Student: What are we starting from, and how does it sit?

The target, an FCP1 homology domain-containing protein from Deinococcus: MTHRPLIILDLDETLIHSTVSRSRVPNPDFLIDDLRVKIRPHTLDILKVCFDHFDVGVWTSSAWDYAEAVLKAVFPKKYSEQIKFLWSREHCIREFDEVLKEHLWAKHLGRIEQEVGYLQERVWLIDDSPEKFRGTPGKIIRVKPFFGDEDDIELLELAGYLGRLGMAPQPEQKYGRR

The starting binder, a 69-residue minibinder: MRRRHAEITERYLDKLAAFLDGAGEREIYRIMARILRSVDDIDDEEEFRRGMLIYVRFRYPGFYEFLLQ

Predicted starting complex, target first:
Amino acid sequence: MTHRPLIILDLDETLIHSTVSRSRVPNPDFLIDDLRVKIRPHTLDILKVCFDHFDVGVWTSSAWDYAEAVLKAVFPKKYSEQIKFLWSREHCIREFDEVLKEHLWAKHLGRIEQEVGYLQERVWLIDDSPEKFRGTPGKIIRVKPFFGDEDDIELLELAGYLGRLGMAPQPEQKYGRR
Amino acid sequence: MRRRHAEITERYLDKLAAFLDGAGEREIYRIMARILRSVDDIDDEEEFRRGMLIYVRFRYPGFYEFLLQ
Repeated sequence: MTHRPLIILDLDETLIHSTVSRSRVPNPDFLIDDLRVKIRPHTLDILKVCFDHFDVGVWTSSAWDYAEAVLKAVFPKKYSEQIKFLWSREHCIREFDEVLKEHLWAKHLGRIEQEVGYLQERVWLIDDSPEKFRGTPGKIIRVKPFFGDEDDIELLELAGYLGRLGMAPQPEQKYGRR
Repeated sequence: MRRRHAEITERYLDKLAAFLDGAGEREIYRIMARILRSVDDIDDEEEFRRGMLIYVRFRYPGFYEFLLQ
């Protein structure tokens, strides 16, 4: 019946930056223990567009209590109450990548199908490091990593892009021979 | 003076290499660089050590659990 796509948001280096360093984040927006947290400019713009057009999930490789504190501080209550899930490190799987010859904490989209009920082709990602996902998402939106720059406009530009896509016609009428 | 931070850094690097068993040096040093960057303006040894542990606890909880073993 309802077929809204799911968009999965990362936290660290995508919507926020956290550090202990006072020089790197001299004017934090909030603290978690000794972590100084800066909210990426235009985060509210991207949240509005995401919640207007998608079901929204959050998936981080960070600790649960940290993710919960970030969500509470960054998402207005009207949005935090609508998320489909908040998943942390416990929902990631440590595996060896044979191509990269490295261990990583993989985010398997098959788990979204099994536990949340979205087909992978209906899942969009916004992430600075999407290489950790496994599966075949419908769309991958790689953002530049955020390290606290108060003049960052990445999310403003992305919100404009997503707003235009929400108004775009269905694609199959364009896939004729010419 | 620098040796105090160097010993803590070397211990973390050794532990991280053990935790990531079989990882390439690039991944190990990349993660270590992120940890060190998070405390890059701390001169006091105890604050430096505490800051590293706090950052690892929240950002790399699997490694944090490994450090506690």

Tutor: All structures and changes in binding here are predictions, not measurements. The binder's second helix and following loop lie along target residues 19 to 24, while its Glu27 meets the target's Glu102 and His103. From the third helix, Phe58 nestles among the target's Ile32, Leu35 and Tyr66, and Arg59 forms salt bridges with the target's Asp12 and Glu13.

Student: The binder's Asp41 hydrogen-bonds to the backbone of the target's Arg22 and Ser23. Does binding survive aspartate 41 to tyrosine intact?

Tutor: No, it is predicted to weaken. Tyrosine only rests against the target's Ser23, and its bulky ring probably suits this polar loop poorly. We keep the parent, our best design so far.

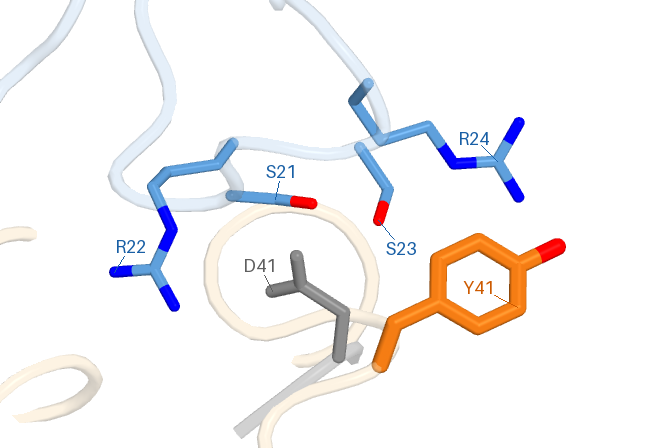
Aspartate 41 to tyrosine near target residues Ser21 to Arg24, with the old side chain gray, the new orange and the target blue. Dashes in these pictures mark polar contacts in a single prediction; the text counts only contacts that most of the models share.

Student: Next come glycine 24 to proline, in a loop grazing the target's Glu102, and phenylalanine 58 to tyrosine, among its Ile32, Leu35 and Tyr66. Does this mutant retain less affinity?

Tutor: No, it is predicted to hold more, and becomes the parent. Tyr58 keeps the packing and adds a hydrogen bond to the target's Asp33. Pro24 brushes the target's Lys101 and may stiffen the binder's loop. Either swap could be responsible.

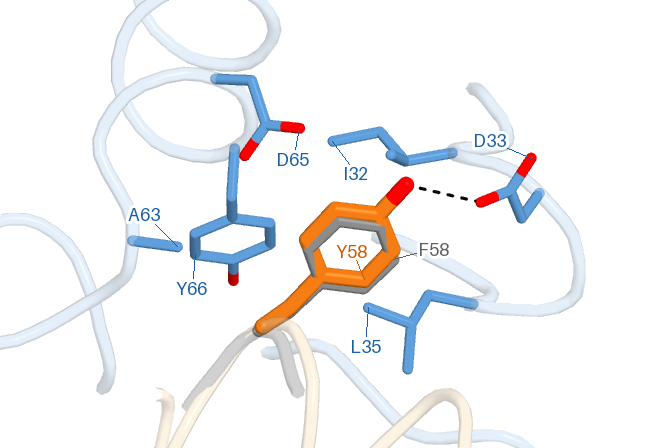
Phenylalanine 58 to tyrosine among the target's Ile32, Asp33, Leu35 and Tyr66.

Student: The binder's Glu27 now pairs with the target's Arg94 and lies against its Glu102 and His103. Does glutamate 27 to glutamine outperform the parent?

Tutor: Yes, in the predictions, so it is carried forward. Glutamine gives up the salt bridge but still bonds to the His103 backbone, and the binder's Phe19 settles against the target's Arg94 and Trp105. A neutral amide probably sits more comfortably beside acidic Glu102.

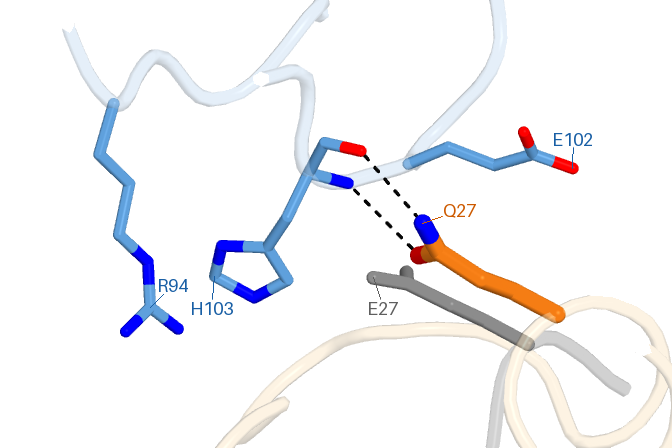
Glutamate 27 to glutamine beside the target's Arg94, Glu102 and His103.

Student: Does binding survive tyrosine 58 to phenylalanine, given that tyrosine's bond to the target's Asp33?

Tutor: Yes, predicted binding stays about the same, and the parent stands. The bond goes but the ring packs as before. The hydroxyl seems dispensable, which hints that proline drove the earlier gain.

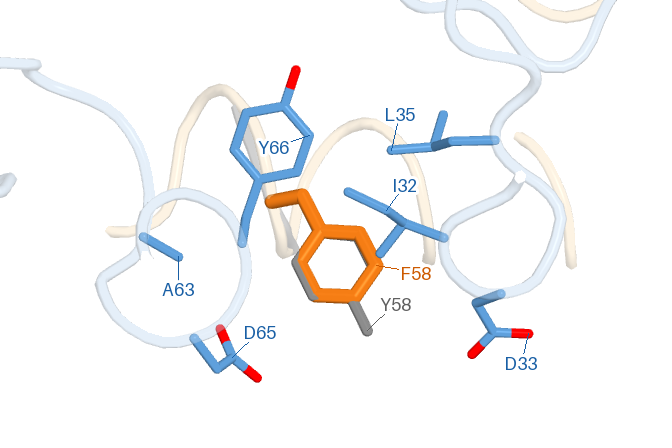
Tyrosine 58 to phenylalanine among the target's Ile32, Asp33, Leu35 and Tyr66.

Student: The binder's Val39 rests on the target's Val20, and its Tyr55 grazes the target's Ser18 and Leu35. Do valine 39 to lysine and tyrosine 55 to leucine leave less affinity?

Tutor: Yes, far less is predicted. Leu55 meets Leu35, but Lys39 finds no lasting partner. Trading a hydrophobic contact for a charge may be costly, though the swaps cannot be judged separately.

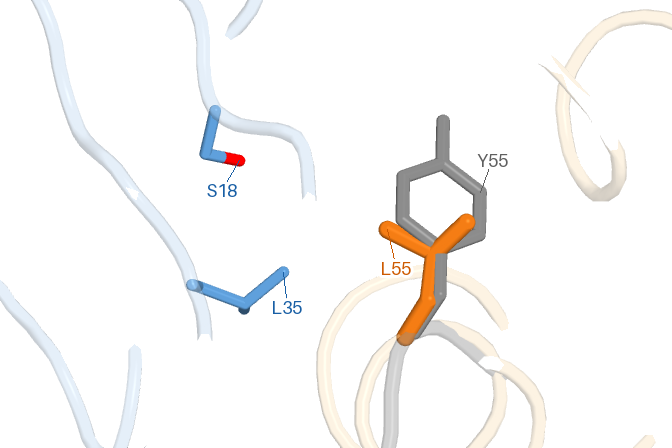
Tyrosine 55 to leucine near the target's Ser18 and Leu35.

Student: The binder's Arg26 reaches the target's Leu100 backbone and Glu102, while its Arg37 lies against the target's Arg24. Does a mutant with arginine 26 to valine and arginine 37 to glutamate outperform the parent?

Tutor: No, they are predicted to perform alike. Val26 loses both polar links, and Glu37 stays against Arg24 without forming a salt bridge. Either both swaps matter little or they cancel.

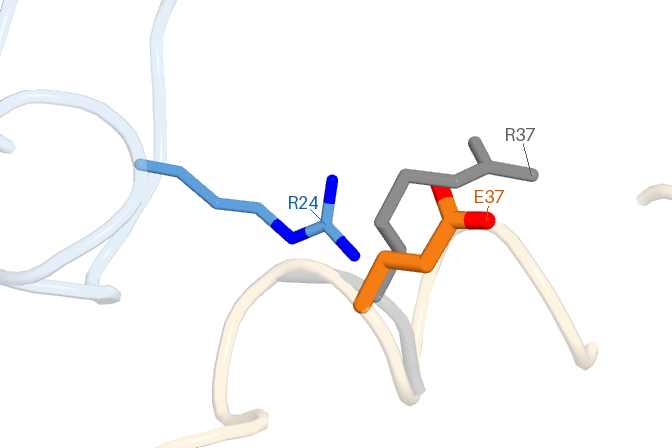
Arginine 37 to glutamate beside the target's Arg24.

Student: The binder's Phe19, in the first helix, lies on the target's Arg94 and Trp105. Does binding survive phenylalanine 19 to leucine intact?

Tutor: No, it weakens sharply in the model. Leucine makes no consistent contact, and the binder's Asp21 and Arg26 lose their bonds too. A broad, flat ring probably anchors this region as leucine cannot.

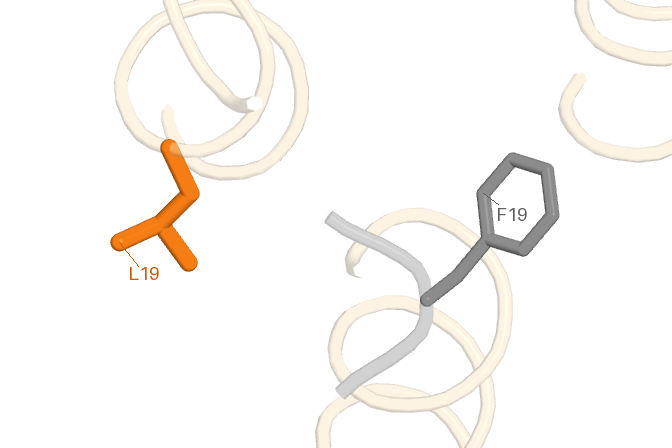
Phenylalanine 19 to leucine, with the old binder laid onto the new pose and no target residue close enough to draw.

Student: What about arginine 37 to leucine, removing the positive charge beside the target's Arg24? Does it retain less affinity?

Tutor: No, about the same is expected. Leucine only skims the target there, suggesting that this position contributes little.

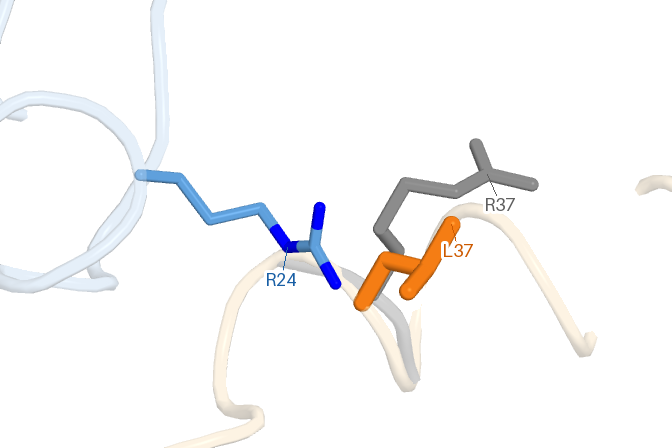
Arginine 37 to leucine beside the target's Arg24.

Student: The binder's Leu20 sits on the target's His103 and Trp105, and its Arg50 pairs with the target's Asp34. Do leucine 20 to alanine and arginine 50 to lysine outperform the parent?

Tutor: No, the mutant is predicted to underperform badly. Ala20 keeps just a backbone bond, now to the target's Arg94, Lys50 loses the salt bridge, and the binder's Phe19 loses its hold. I suspect the missing hydrophobic bulk, but neither swap is isolated.

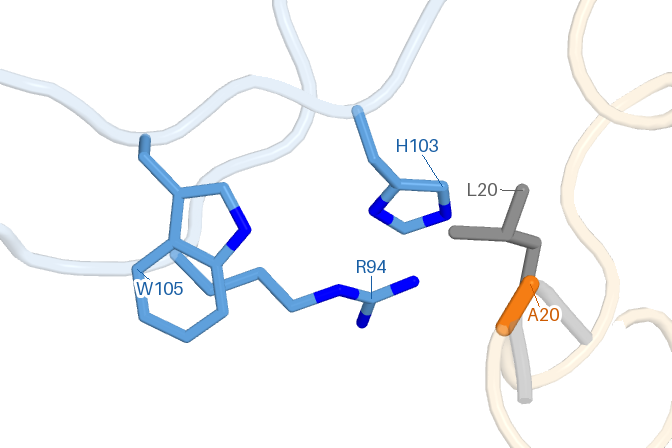
Leucine 20 to alanine near the target's Arg94, His103 and Trp105.

Student: The binder's Ala23 grazes the target's Phe96, Lys101 and His103, and its Gln27 bonds to the His103 backbone. Does binding survive alanine 23 to leucine with glutamine 27 to glutamate?

Tutor: No, predicted binding falls steeply. Leu23 presses on His103, while the binder's Leu20, Asp21 and Glu27 lose contacts with it. Glutamate has already fared worse here than glutamine, and leucine may add crowding.

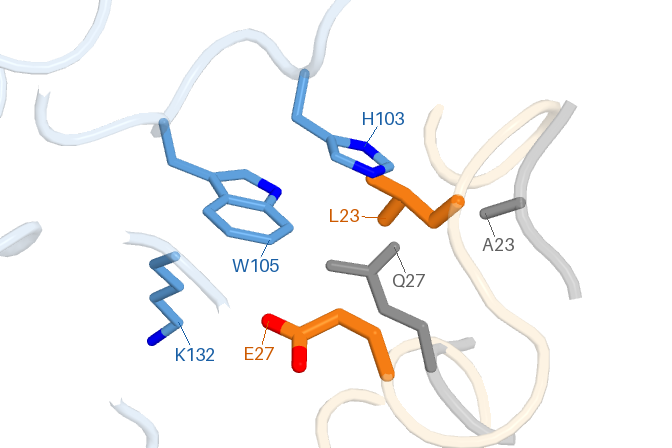
Alanine 23 to leucine and glutamine 27 to glutamate, with the old binder laid onto the new pose, near the target's His103, Trp105 and Lys132.

Student: Does arginine 37 to glutamate alone, against the target's Arg24, retain less affinity?

Tutor: No, computed affinity is about the same. Glutamate touches Arg24, again without a salt bridge. So it probably wasn't masking a loss from valine 26 earlier.

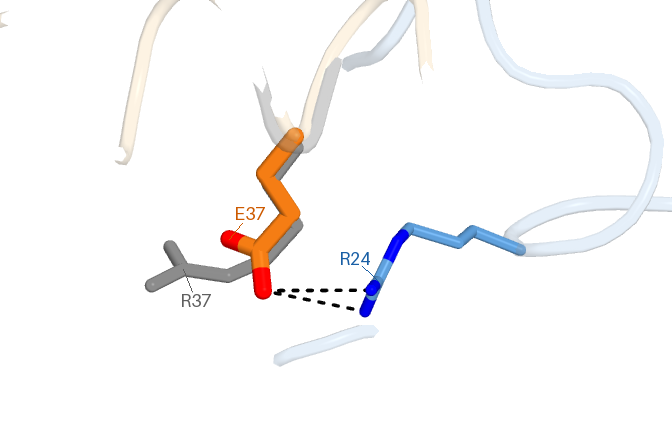
Arginine 37 to glutamate next to the target's Arg24.

Student: The binder's Arg26 and Gln27 contact the target's stretch from Leu100 to His103. Do arginine 26 to tyrosine and glutamine 27 to asparagine outperform the parent?

Tutor: No, the prediction is far worse, and no reliable binding arrangement emerges, so contacts can't explain it. Asparagine may be too short to reach the His103 backbone, or tyrosine may not fit.

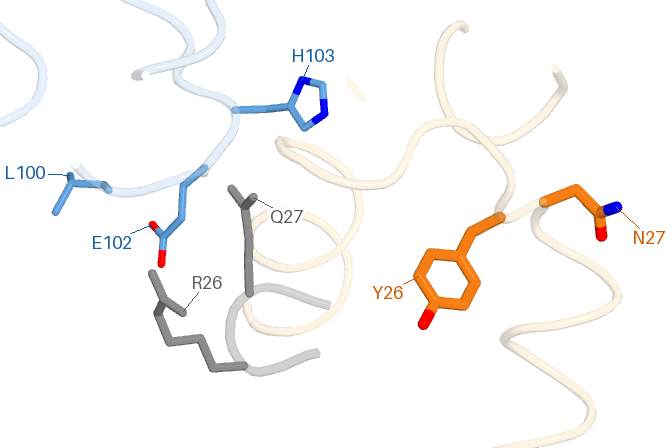
Arginine 26 to tyrosine and glutamine 27 to asparagine, laid onto the parent's pose near the target's Leu100, Glu102 and His103.

Student: The binder's Asp41 bonds to the target's Ser21, Arg22 and Ser23. Does binding survive aspartate 41 to glycine?

Tutor: Yes, it is predicted to stay essentially intact, although glycine makes no lasting contact. Those bonds seem expendable, so tyrosine's earlier trouble was more likely its bulk.

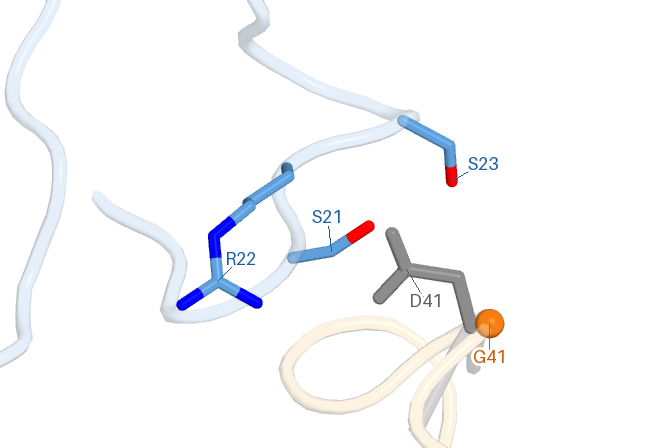
Aspartate 41 to glycine beside the target's Ser21, Arg22 and Ser23.

Student: The binder's Asp21 bonds through its backbone to the target's His103, and its Asp40 contacts the target's Ser21 and Arg24. Do aspartate 21 to glutamate and aspartate 40 to glutamate leave less affinity?

Tutor: No, modelled affinity holds about level. The backbone bond persists and Glu40 still pairs with Arg24, so both sites apparently accept a longer acid.

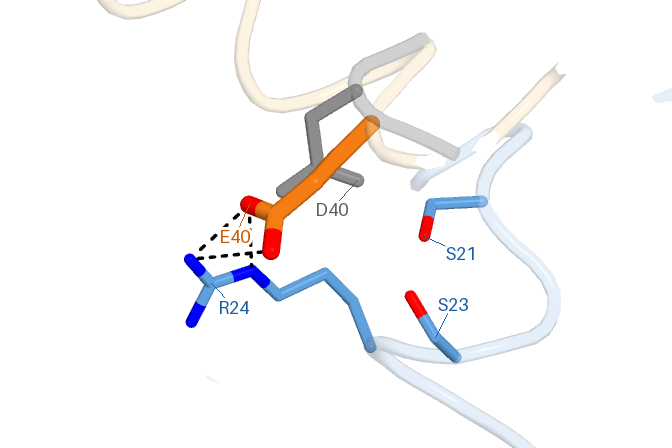
Aspartate 40 to glutamate near the target's Ser21, Ser23 and Arg24.

Student: The binder's Pro24 rests on the target's Lys101 and Glu102, and its Tyr58 bonds to the target's Asp33. Do proline 24 to tyrosine and tyrosine 58 to phenylalanine outperform the parent?

Tutor: No, they are predicted to perform alike. Tyr24 lies against Lys101 and adds a backbone bond to it, while Phe58 keeps the ring's packing. Proline is apparently not the only workable choice.

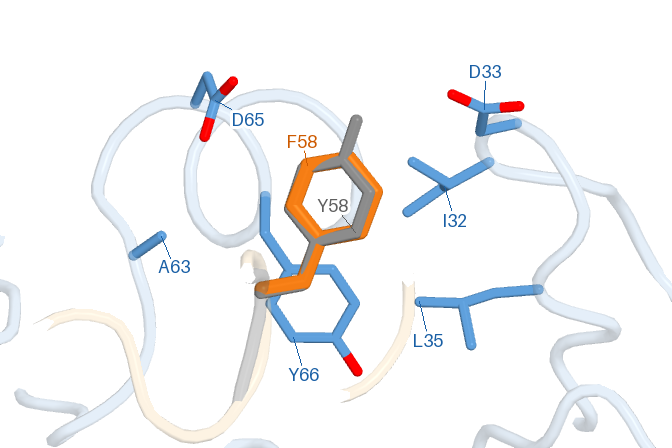
Tyrosine 58 to phenylalanine among the target's Ile32, Leu35, Asp65 and Tyr66.

Student: Which design comes out best?

Tutor: The one carrying glycine 24 to proline, glutamate 27 to glutamine and phenylalanine 58 to tyrosine, predicted to bind far better than the start.

Its sequence: MRRRHAEITERYLDKLAAFLDGAPERQIYRIMARILRSVDDIDDEEEFRRGMLIYVRYRYPGFYEFLLQ

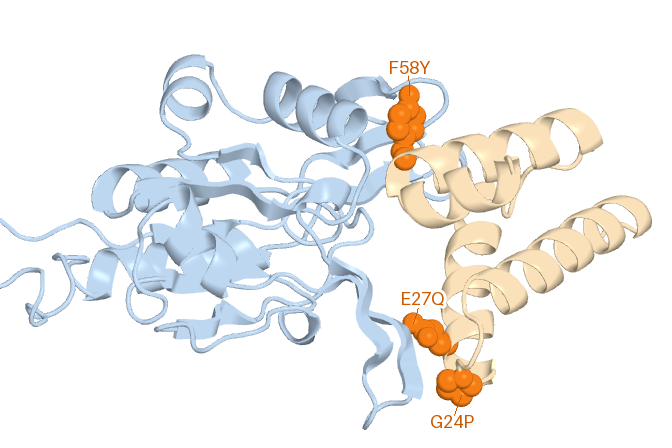
The final complex, with the target pale blue, the binder pale orange and the side chains that differ from the start as orange spheres.

Student: So what does this target want from a binder?

Tutor: The predictions favor an aromatic ring at binder position 19, against the target's Arg94 and Trp105, and neutral glutamine at 27, beside its Glu102 and His103. They also lean toward keeping the binder's Leu20, small Ala23 and Val39, though these change only in paired swaps. Proline or tyrosine serves at 24, and either phenylalanine or tyrosine fills the pocket at 58.

The binder's Ser38 backbone bonds and Arg59 salt bridges remain in the final model, but their importance is untested. Position 37 is permissive, and 21 and 40 accept either acid. The predictions disfavor leucine at 19, glutamate at 27 and a bulky ring at 41, and counsel caution about changing 26 and 27 together.